The target is an acyl-CoA N-acyltransferase from Morchella.

Target sequence: MMSYIPKNRIQLRELQASNLHDFHRIWSNPNATKWTTYGNCSTLSQSQTWLEILLLKNPSSRNYGVFLKESSRMIGIVGCFRTDSEVGYIFVEEFWGRGYASEALGKWLETYGGDGVIGAKVKTGNGASVKVLGKCGFVPVESTEGDNFLAFERKAVKA

Starting minibinder sequence: MEREILRMVFKADVDNPEAALEKLKKGISPDMVVERLDENHILITADWERTEDPKEKREDIRFKIKTLAQAYGFKFVKEE

This is the structural model for those sequences.
């Protein structure tokens, strides 16, 4: 089993209504949201609606903000956006390609992933997300959806 | 006073649609109703008092219904 020691640049914090401004910066970027099924939150009102839905789904869906330790800036979100067993993540574009997604997903899996199988889905063509999932121990599985998505699973790591 | 209605059909995209539907019902506003149409489909109906900007309000409600249903594992099929 490969050992992974992530950098210690971020902290996971529970989402709160007060995170709306940073949440909107993330979900209003069409370059990021084109990879999701939820569409773009082009207005603050749409972002507020989506944030409120994610807050309602917590704590069971375990949606967390990803914060830089050196500031109070939320740069991403990780958690179960659709089901309680299917993890997703989305980040501010300026933080792409710097290992933040794999670091955050790794921390989330270890602290909040639980004992069961965690799934993930990636839109075809999103090679960056496939790499993040691979780094975090996800393996491809057969998809039952006919849509543009690849399916992945990570089994619980035995203590 | 005038009321507006929006009806949207969704298809289950989860292993346990009944459990997902019960959770979805917890997130529904008092002016929304969820009905099961068949084994795999639900209908969400919203009914609200017309506002001064009815197109903006309708789009806000549509976004909320679609986003809420998708967050509980239901895929949008059509607006009736």
């Amino acid at each position: 089993m490969m050992s992974y020691i992530p950098k210690n640049r971020i902290q996971l914090r529970e989402l709160q209504a007060s995170n709306l401004h940073d949440f909107h910066r993330i979900w209003s970027n069409p370059n990021a949201t084109k990879w999701t099924t939820y569409g773009n939150c082009s207005t603050l009102s749409q972002s507020q609606t989506w944030l409120e839905i994610l807050l309602l789904k917590n704590p069971s869906s375990r949606n967390y903000g990803v914060f830089l330790k050196e500031s109070s800036r939320m740069i991403g979100i990780v958690g179960c956006f659709r089901t309680d067993s299917e993890v997703g993540y989305i980040f501010v574009e300026e933080f792409w390609g710097r290992g933040y997604a794999s670091e955050a997903l790794g921390k989330w899996l270890e602290t909040y992933g639980g004992d069961g199988v965690i799934g993930a889905k990636v839109k075809t063509g999103n090679g960056a997300s496939v790499k993040v999932l691979g780094k975090c121990g996800f393996v491809p599985v057969e998809s039952t959806e006919g849509d543009n998505f690849l399916a992945f699973e990570r089994k619980a790591v035995k203590a | 006073m005038e009321r507006e209605i929006l009806r949207m059909v969704f298809k289950a995209d989860v292993d346990n649609p009944e459990a997902a539907l019960e959770k979805l019902k917890k997130g529904i506003s008092p002016d929304m109703v969820v009905e099961r149409l068949d084994e795999n489909h639900i209908l969400i109906t919203a009914d609200w008092e017309r506002t001064e900007d009815p197109k903006e309000k309708r789009e806000d409600i549509r976004f909320k219904i679609k986003t809420l249903a998708q967050a509980y594992g239901f895929k949008f099929v059509k607006e009736e």

All structures and effects on binding described here come from computation, not from experiment.

What does L68->D/K75->G do to the starting binder, which serves as the reference until a mutant beats it? Predicted affinity falls sharply. In the reference, the binder's L68 in helix 2 rests against target I53, and its K75 in strand 4 forms a salt bridge with target D147. The mutant cannot be placed reliably on the target. Putting a charge against a hydrophobic side chain and removing an ion pair could both be costly, but their effects cannot be separated here.

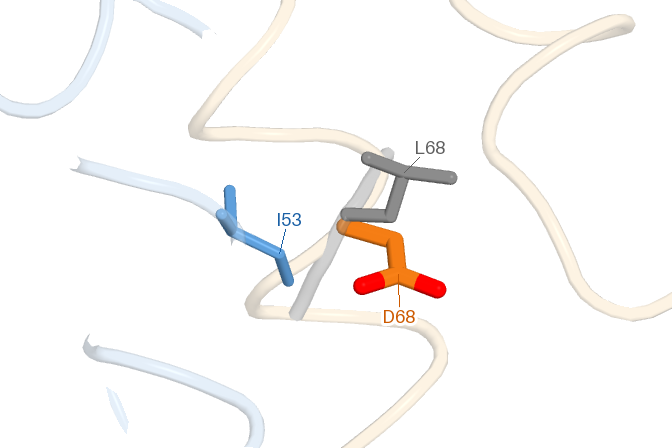
L68->D beside target I53, with the old side chain in gray, the new one in orange and target residues in blue. The close-ups each come from a single predicted structure, whose polar contacts are dashed; the text goes by what most predictions agree on, which may be fewer bonds.

How does G27->A/Q70->R fare? Predicted affinity rises, and this mutant becomes the reference. Binder position 27, in helix 1, only grazes target L56 with either residue. In helix 2, Q70 hydrogen-bonds to the backbone of target T37 and lies against target Y38, whereas R70 hydrogen-bonds to T37 and leans on both. The broader contact may outweigh the nearby positive charge of target R82, though either substitution could supply the gain.

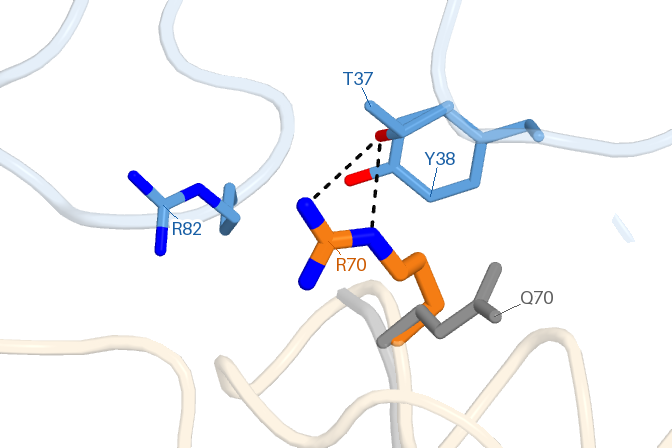
Q70->R with target T37, Y38 and R82.

What happens with D60->E/T67->H, both in helix 2? The pair is expected to help, and both are carried forward. Binder D60 just brushes target S45, and E60 has no lasting contact. Binder T67 sits against target W50 and I53, while H67 keeps W50, trades I53 for target Y38 and hydrogen-bonds to the Y38 backbone. A ring plausibly suits these aromatic neighbours, although the histidine is not tested alone.

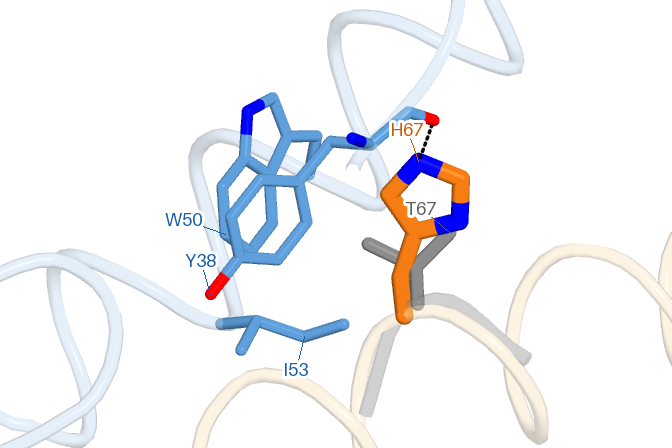
T67->H among target Y38, W50 and I53.

What about R70->H on its own? Predicted affinity rises, so H70 joins the reference. The histidine keeps the arginine's hydrogen bond to target T37 and its contacts with target Y38 and R82, and adds packing against T37 and a bond to its backbone. Next door, the backbone of binder A71 gains hydrogen bonds to target Y38 and the backbone of target T83, while binder H67 loses its bond to Y38. A compact, mostly neutral ring probably fits this loop better and eases the repulsion from R82.

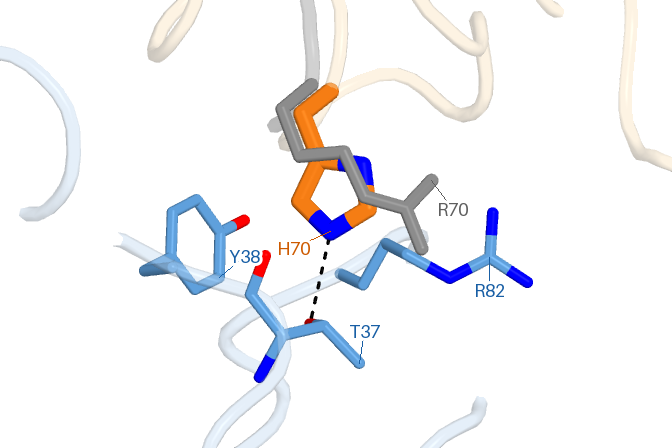
R70->H with target T37, Y38 and R82.

How does the binder respond to D13->L/H67->Q? Predicted affinity falls steeply. D13, in a binder loop, holds target R82 through a salt bridge and a backbone hydrogen bond, but L13 only skims R82 and target E145. Q67 keeps target W50 and loses target Y38. Binder A27, which in this reference rests on target L56, loses that packing, and the contacts of binder H70 with R82 and binder A71 with Y38 also go. Losing the charge, the ring or both could explain the drop.

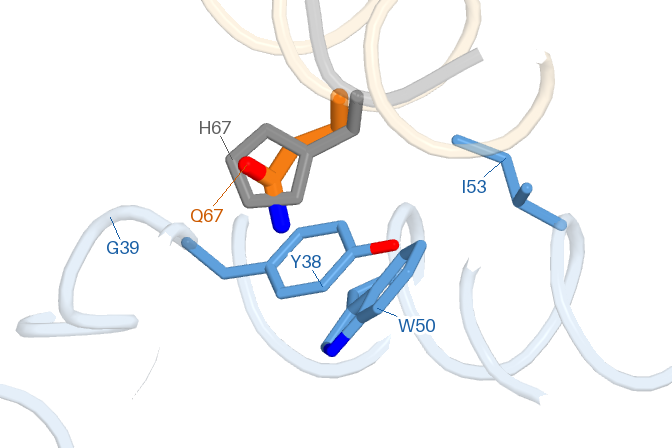
H67->Q with target Y38, G39, W50 and I53.

What is the effect of D13->P/A27->V? It is expected to hurt a great deal. Proline has neither a negative charge nor a backbone NH, and P13 keeps no stable hold on target R82. V27, though larger than alanine, makes only glancing contact with target L56. Binder H70 also comes off R82, and binder A71 loses its bonds to target Y38 and T83, which suggests that the disturbance spreads into helix 2.

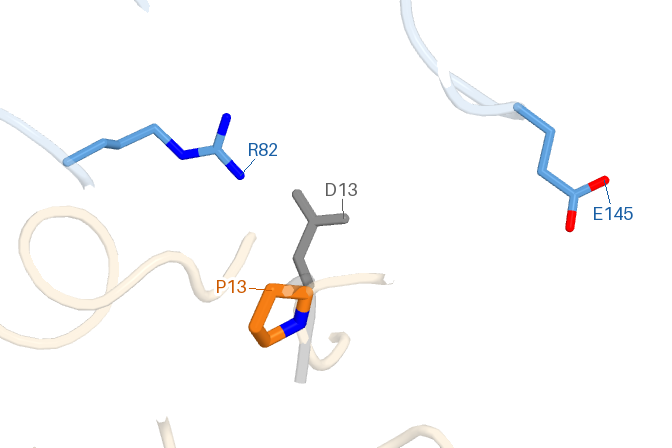
D13->P near target R82 and E145.

And D15->P, two residues along the binder? Predicted affinity is essentially unchanged, and the reference keeps D15. Neither aspartate nor proline at this loop position stays in contact with the target, so there is apparently little to gain or lose.

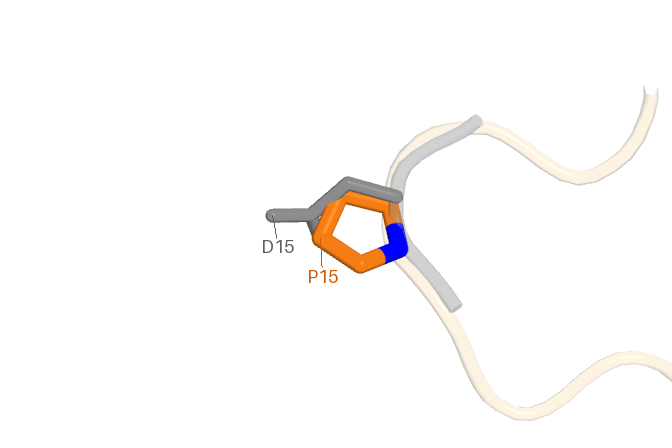
D15->P, with no target residue close enough to be drawn.

Where does D13->N/Y72->M lead? To a large fall in predicted affinity. N13 hydrogen-bonds to target E145 but gives up both of the aspartate's links to target R82. In helix 2, Y72 lies against target K57, which M72 hardly reaches. Binder A27 also loses its packing on target L56, and binder A71 its bond to target T83. Asparagine has nearly the shape of aspartate, which points to a need for the charge, but the lost tyrosine may matter too.

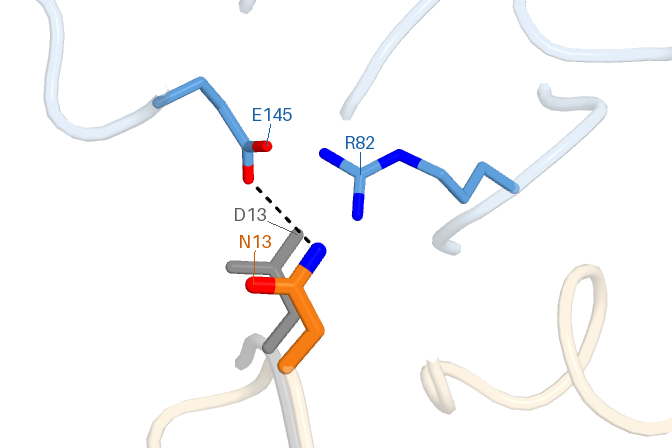
D13->N near target R82 and E145.

What comes of A71->M/Y72->K, neighbours in helix 2? Predicted affinity falls far, and no dependable bound arrangement emerges. In the reference, A71 nestles against target W50 and K57 while its backbone bonds to target Y38, K57 and T83, and Y72 also rests on K57. Methionine may be too long for so close an approach, and lysine would put a positive charge beside K57. Either could unseat the helix.

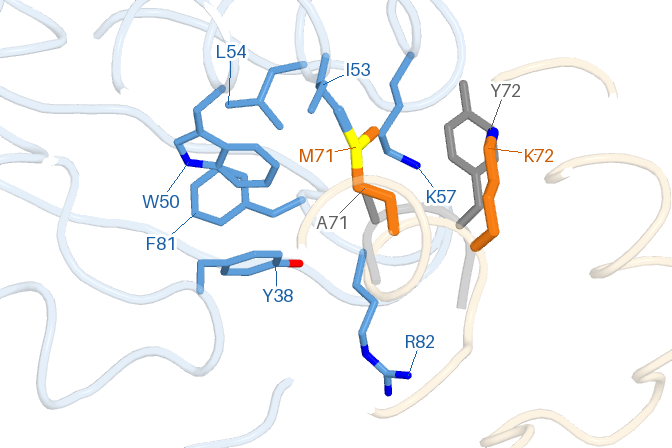
A71->M/Y72->K with target Y38, W50, I53, L54, K57, F81 and R82.

How does F63->A compare with the reference? This single substitution is expected to hurt badly. F63, in binder helix 2, lies across Q46 and T49 of a target helix, and with alanine there the binder has no convincing position on the target. A methyl group covers much less surface than a phenyl ring, so the ring appears to be an anchor.

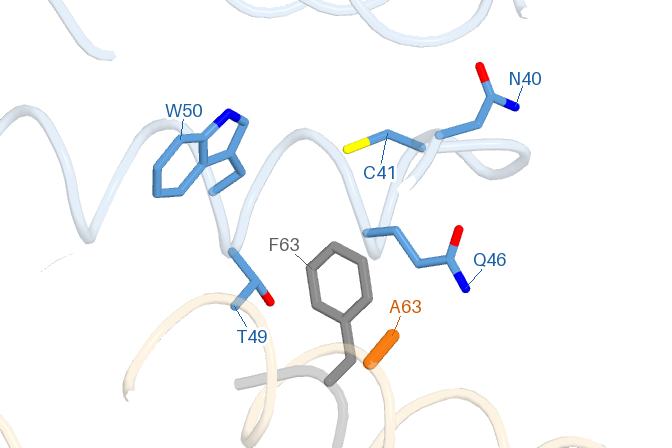
F63->A with target N40, C41, Q46, T49 and W50.

What does D13->E/G73->D do? Predicted affinity falls. E13 keeps the salt bridge to target R82, still near the like charge of target E145, but loses the backbone hydrogen bond. G73, in a binder loop, lightly touches target R82 and T83, whereas D73 forms its own salt bridge to R82 and presses on T83. Binder F63 gains target C41, but binder K23 loses its salt bridge to target D84 and binder A71 its backbone bond to T83. The new contacts seem not to repay the lost ones.

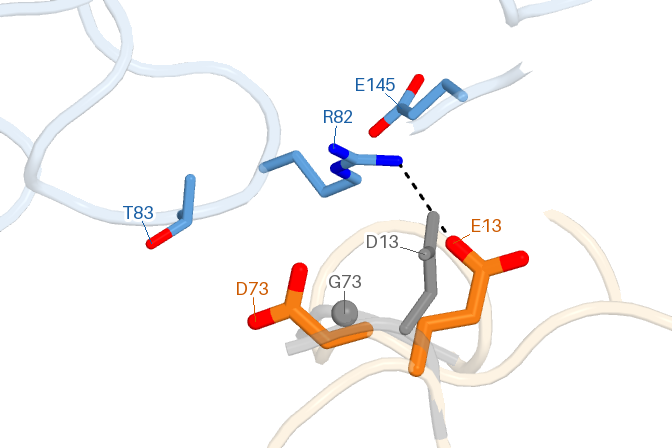
D13->E/G73->D with target R82, T83 and E145.

What if the only substitution is G73->E? It is expected to hurt. E73 settles against target T83 without forming a salt bridge, and the backbone bond between binder A71 and T83 disappears again. Both acidic replacements coincide with that loss, so glycine probably leaves the room, or allows the turn, that brings the two backbones together.

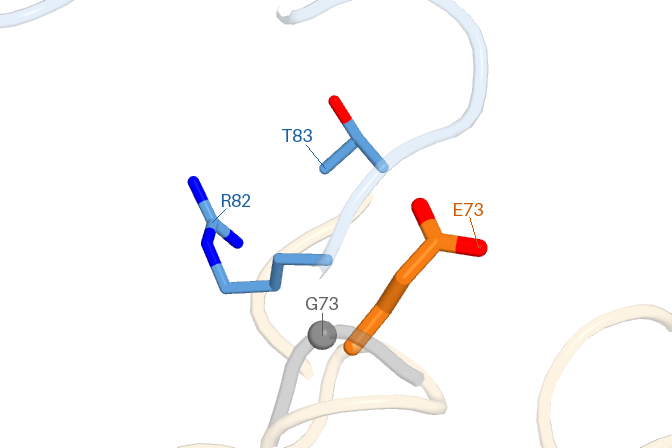
G73->E beside target R82 and T83.

How does L68->Y turn out? Predicted affinity falls. Tyrosine keeps the leucine's contact with target I53 and extends to target L56. Binder F63 gains target C41, and binder H67 regains its bond to the backbone of target Y38. However, binder A27 loses L56, and binder H70 loses its packing and a hydrogen bond with target T37. The bulkier ring may shift the binder, adding contacts at the expense of more useful ones.

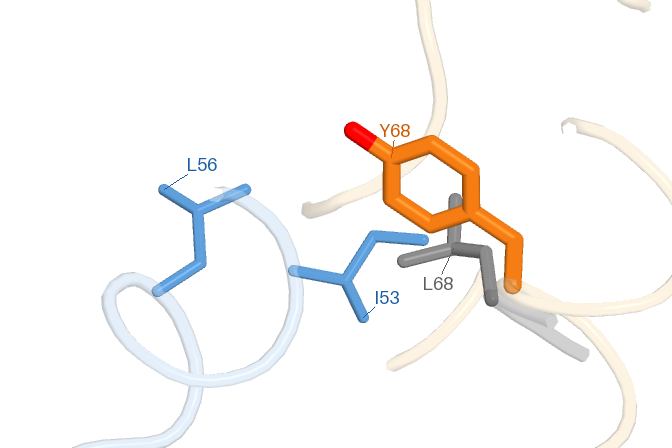
L68->Y with target I53 and L56.

What follows from A27->T/L68->S? This pair is expected to hurt. Both new side chains are small and polar, and the packing of binder position 27 on target L56 and position 68 on target I53 fades to a light touch. Binder D13 gains contact with target E145 and binder H67 a bond to target Y38, but binder H70 leaves target R82, and binder A71 loses its bonds to target Y38 and T83. Hydroxyl groups are likely a poor match for this hydrophobic patch.

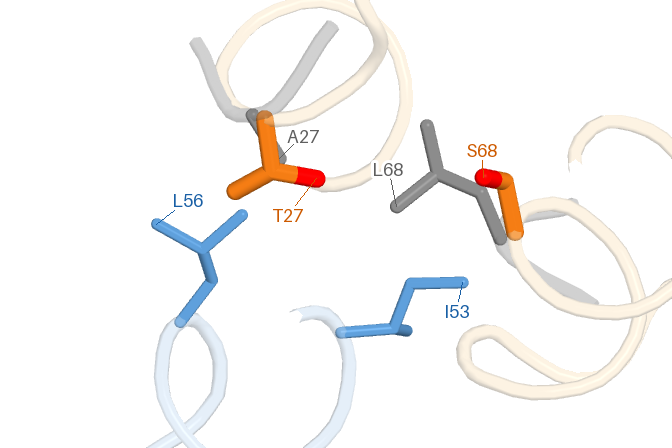
A27->T/L68->S with target I53 and L56.

What is the result of combining D13->E/F63->A? Predicted affinity falls sharply. The modelled complex is too uncertain to show what replaces the contacts of binder D13 with target R82, or of binder F63 with target Q46 and T49. F63->A alone behaves the same way, so it is probably sufficient, and glutamate offers no rescue.

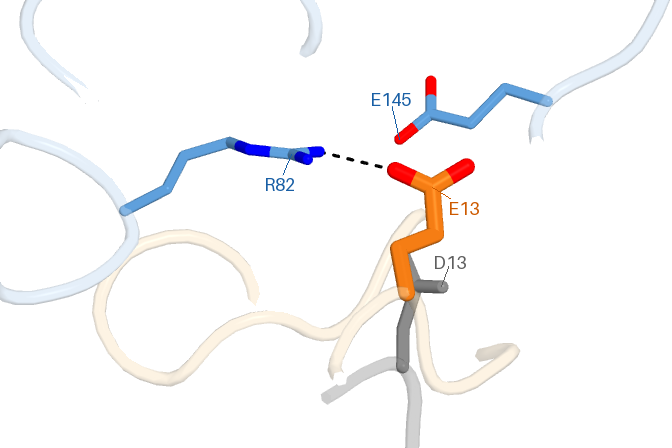
D13->E near target R82 and E145.

How does I65->V/H67->F, in helix 2, perform? Predicted affinity stays about level, and the reference is retained. Binder position 65 has no persistent target contact with either residue. F67 keeps the histidine's packing on target Y38 and W50 and adds target G39 and C41. The added contacts do not explain the flat result, but another aromatic ring appears acceptable here.

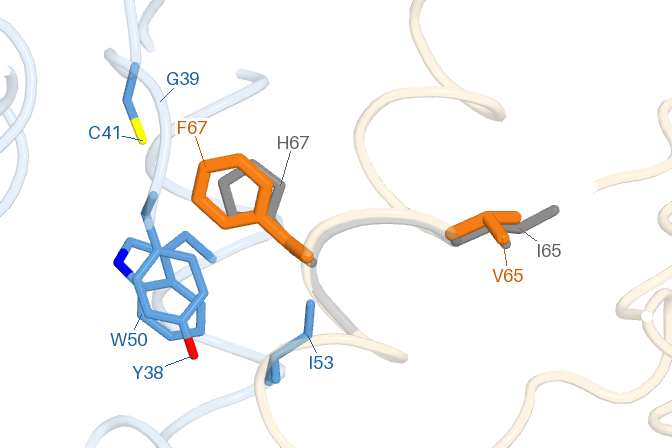
I65->V/H67->F with target Y38, G39, C41, W50 and I53.

What happens with D13->L/L68->F? Predicted affinity falls. L13 lies against target E145 and loses the aspartate's bonds to target R82, and binder H70 also parts from R82. Like tyrosine before it, F68 spans target I53 and L56 while binder A27 loses its packing on L56. The missing charge and the extra bulk may both contribute.

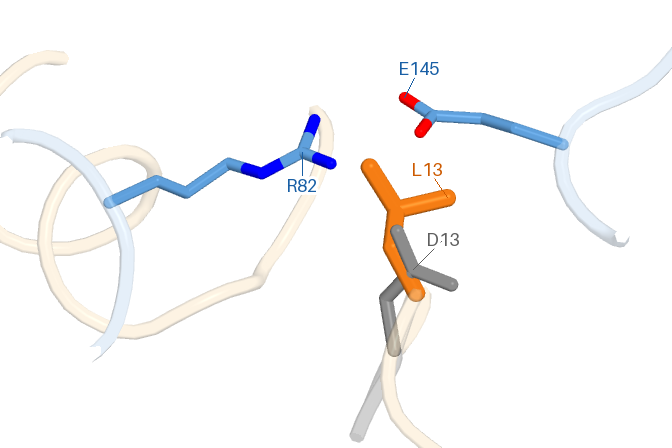
D13->L near target R82 and E145.

The best design carries G27->A/D60->E/T67->H/Q70->H. Its predicted affinity is far above that of the starting binder, and its interface is modelled with confidence.

Final sequence: MEREILRMVFKADVDNPEAALEKLKKAISPDMVVERLDENHILITADWERTEDPKEKREEIRFKIKHLAHAYGFKFVKEE

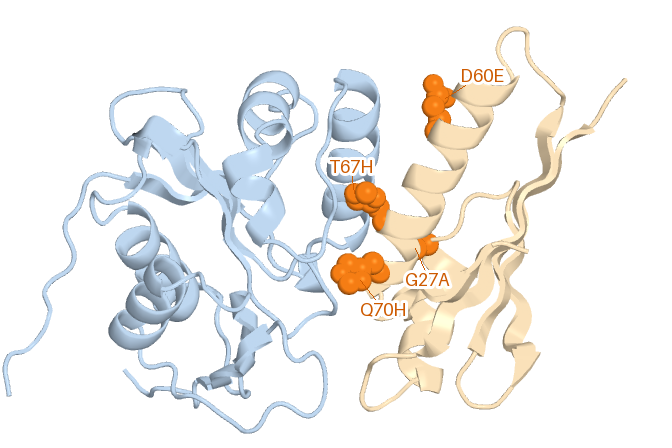
The whole final complex, with the target in pale blue, the binder in pale orange and side chains that differ from the start as orange spheres.

The predictions favor a binder whose helix 2 lies along the target helix from Q46 to K57 and reaches the target loop at T37 and Y38. On the binder, that means a large hydrophobic ring at 63 against target Q46 and T49, histidine or apparently phenylalanine at 67 against target Y38 and W50, and leucine at 68 against target I53. At binder position 70, histidine is preferred to arginine, bonding to target T37 while resting on target R82. Binder A71 and G73 are best kept small, probably so that the A71 backbone can reach target Y38, K57 and T83.

Around this core, the favored design pairs binder D13 with target R82 and binder K23 with target D84, and sets binder A27, K64 and Y72 against target L56, T49 and K57, respectively. Every mutant that replaces D13 has lower predicted affinity, although each also carries another substitution. The predictions argue most directly against trimming binder F63 to alanine, enlarging L68 to tyrosine or giving G73 an acidic side chain. With less certainty, because the substitutions come in pairs, they also discourage small polar or charged residues at 68, glutamine at 67, bulk at 71 and losing the ring at 72.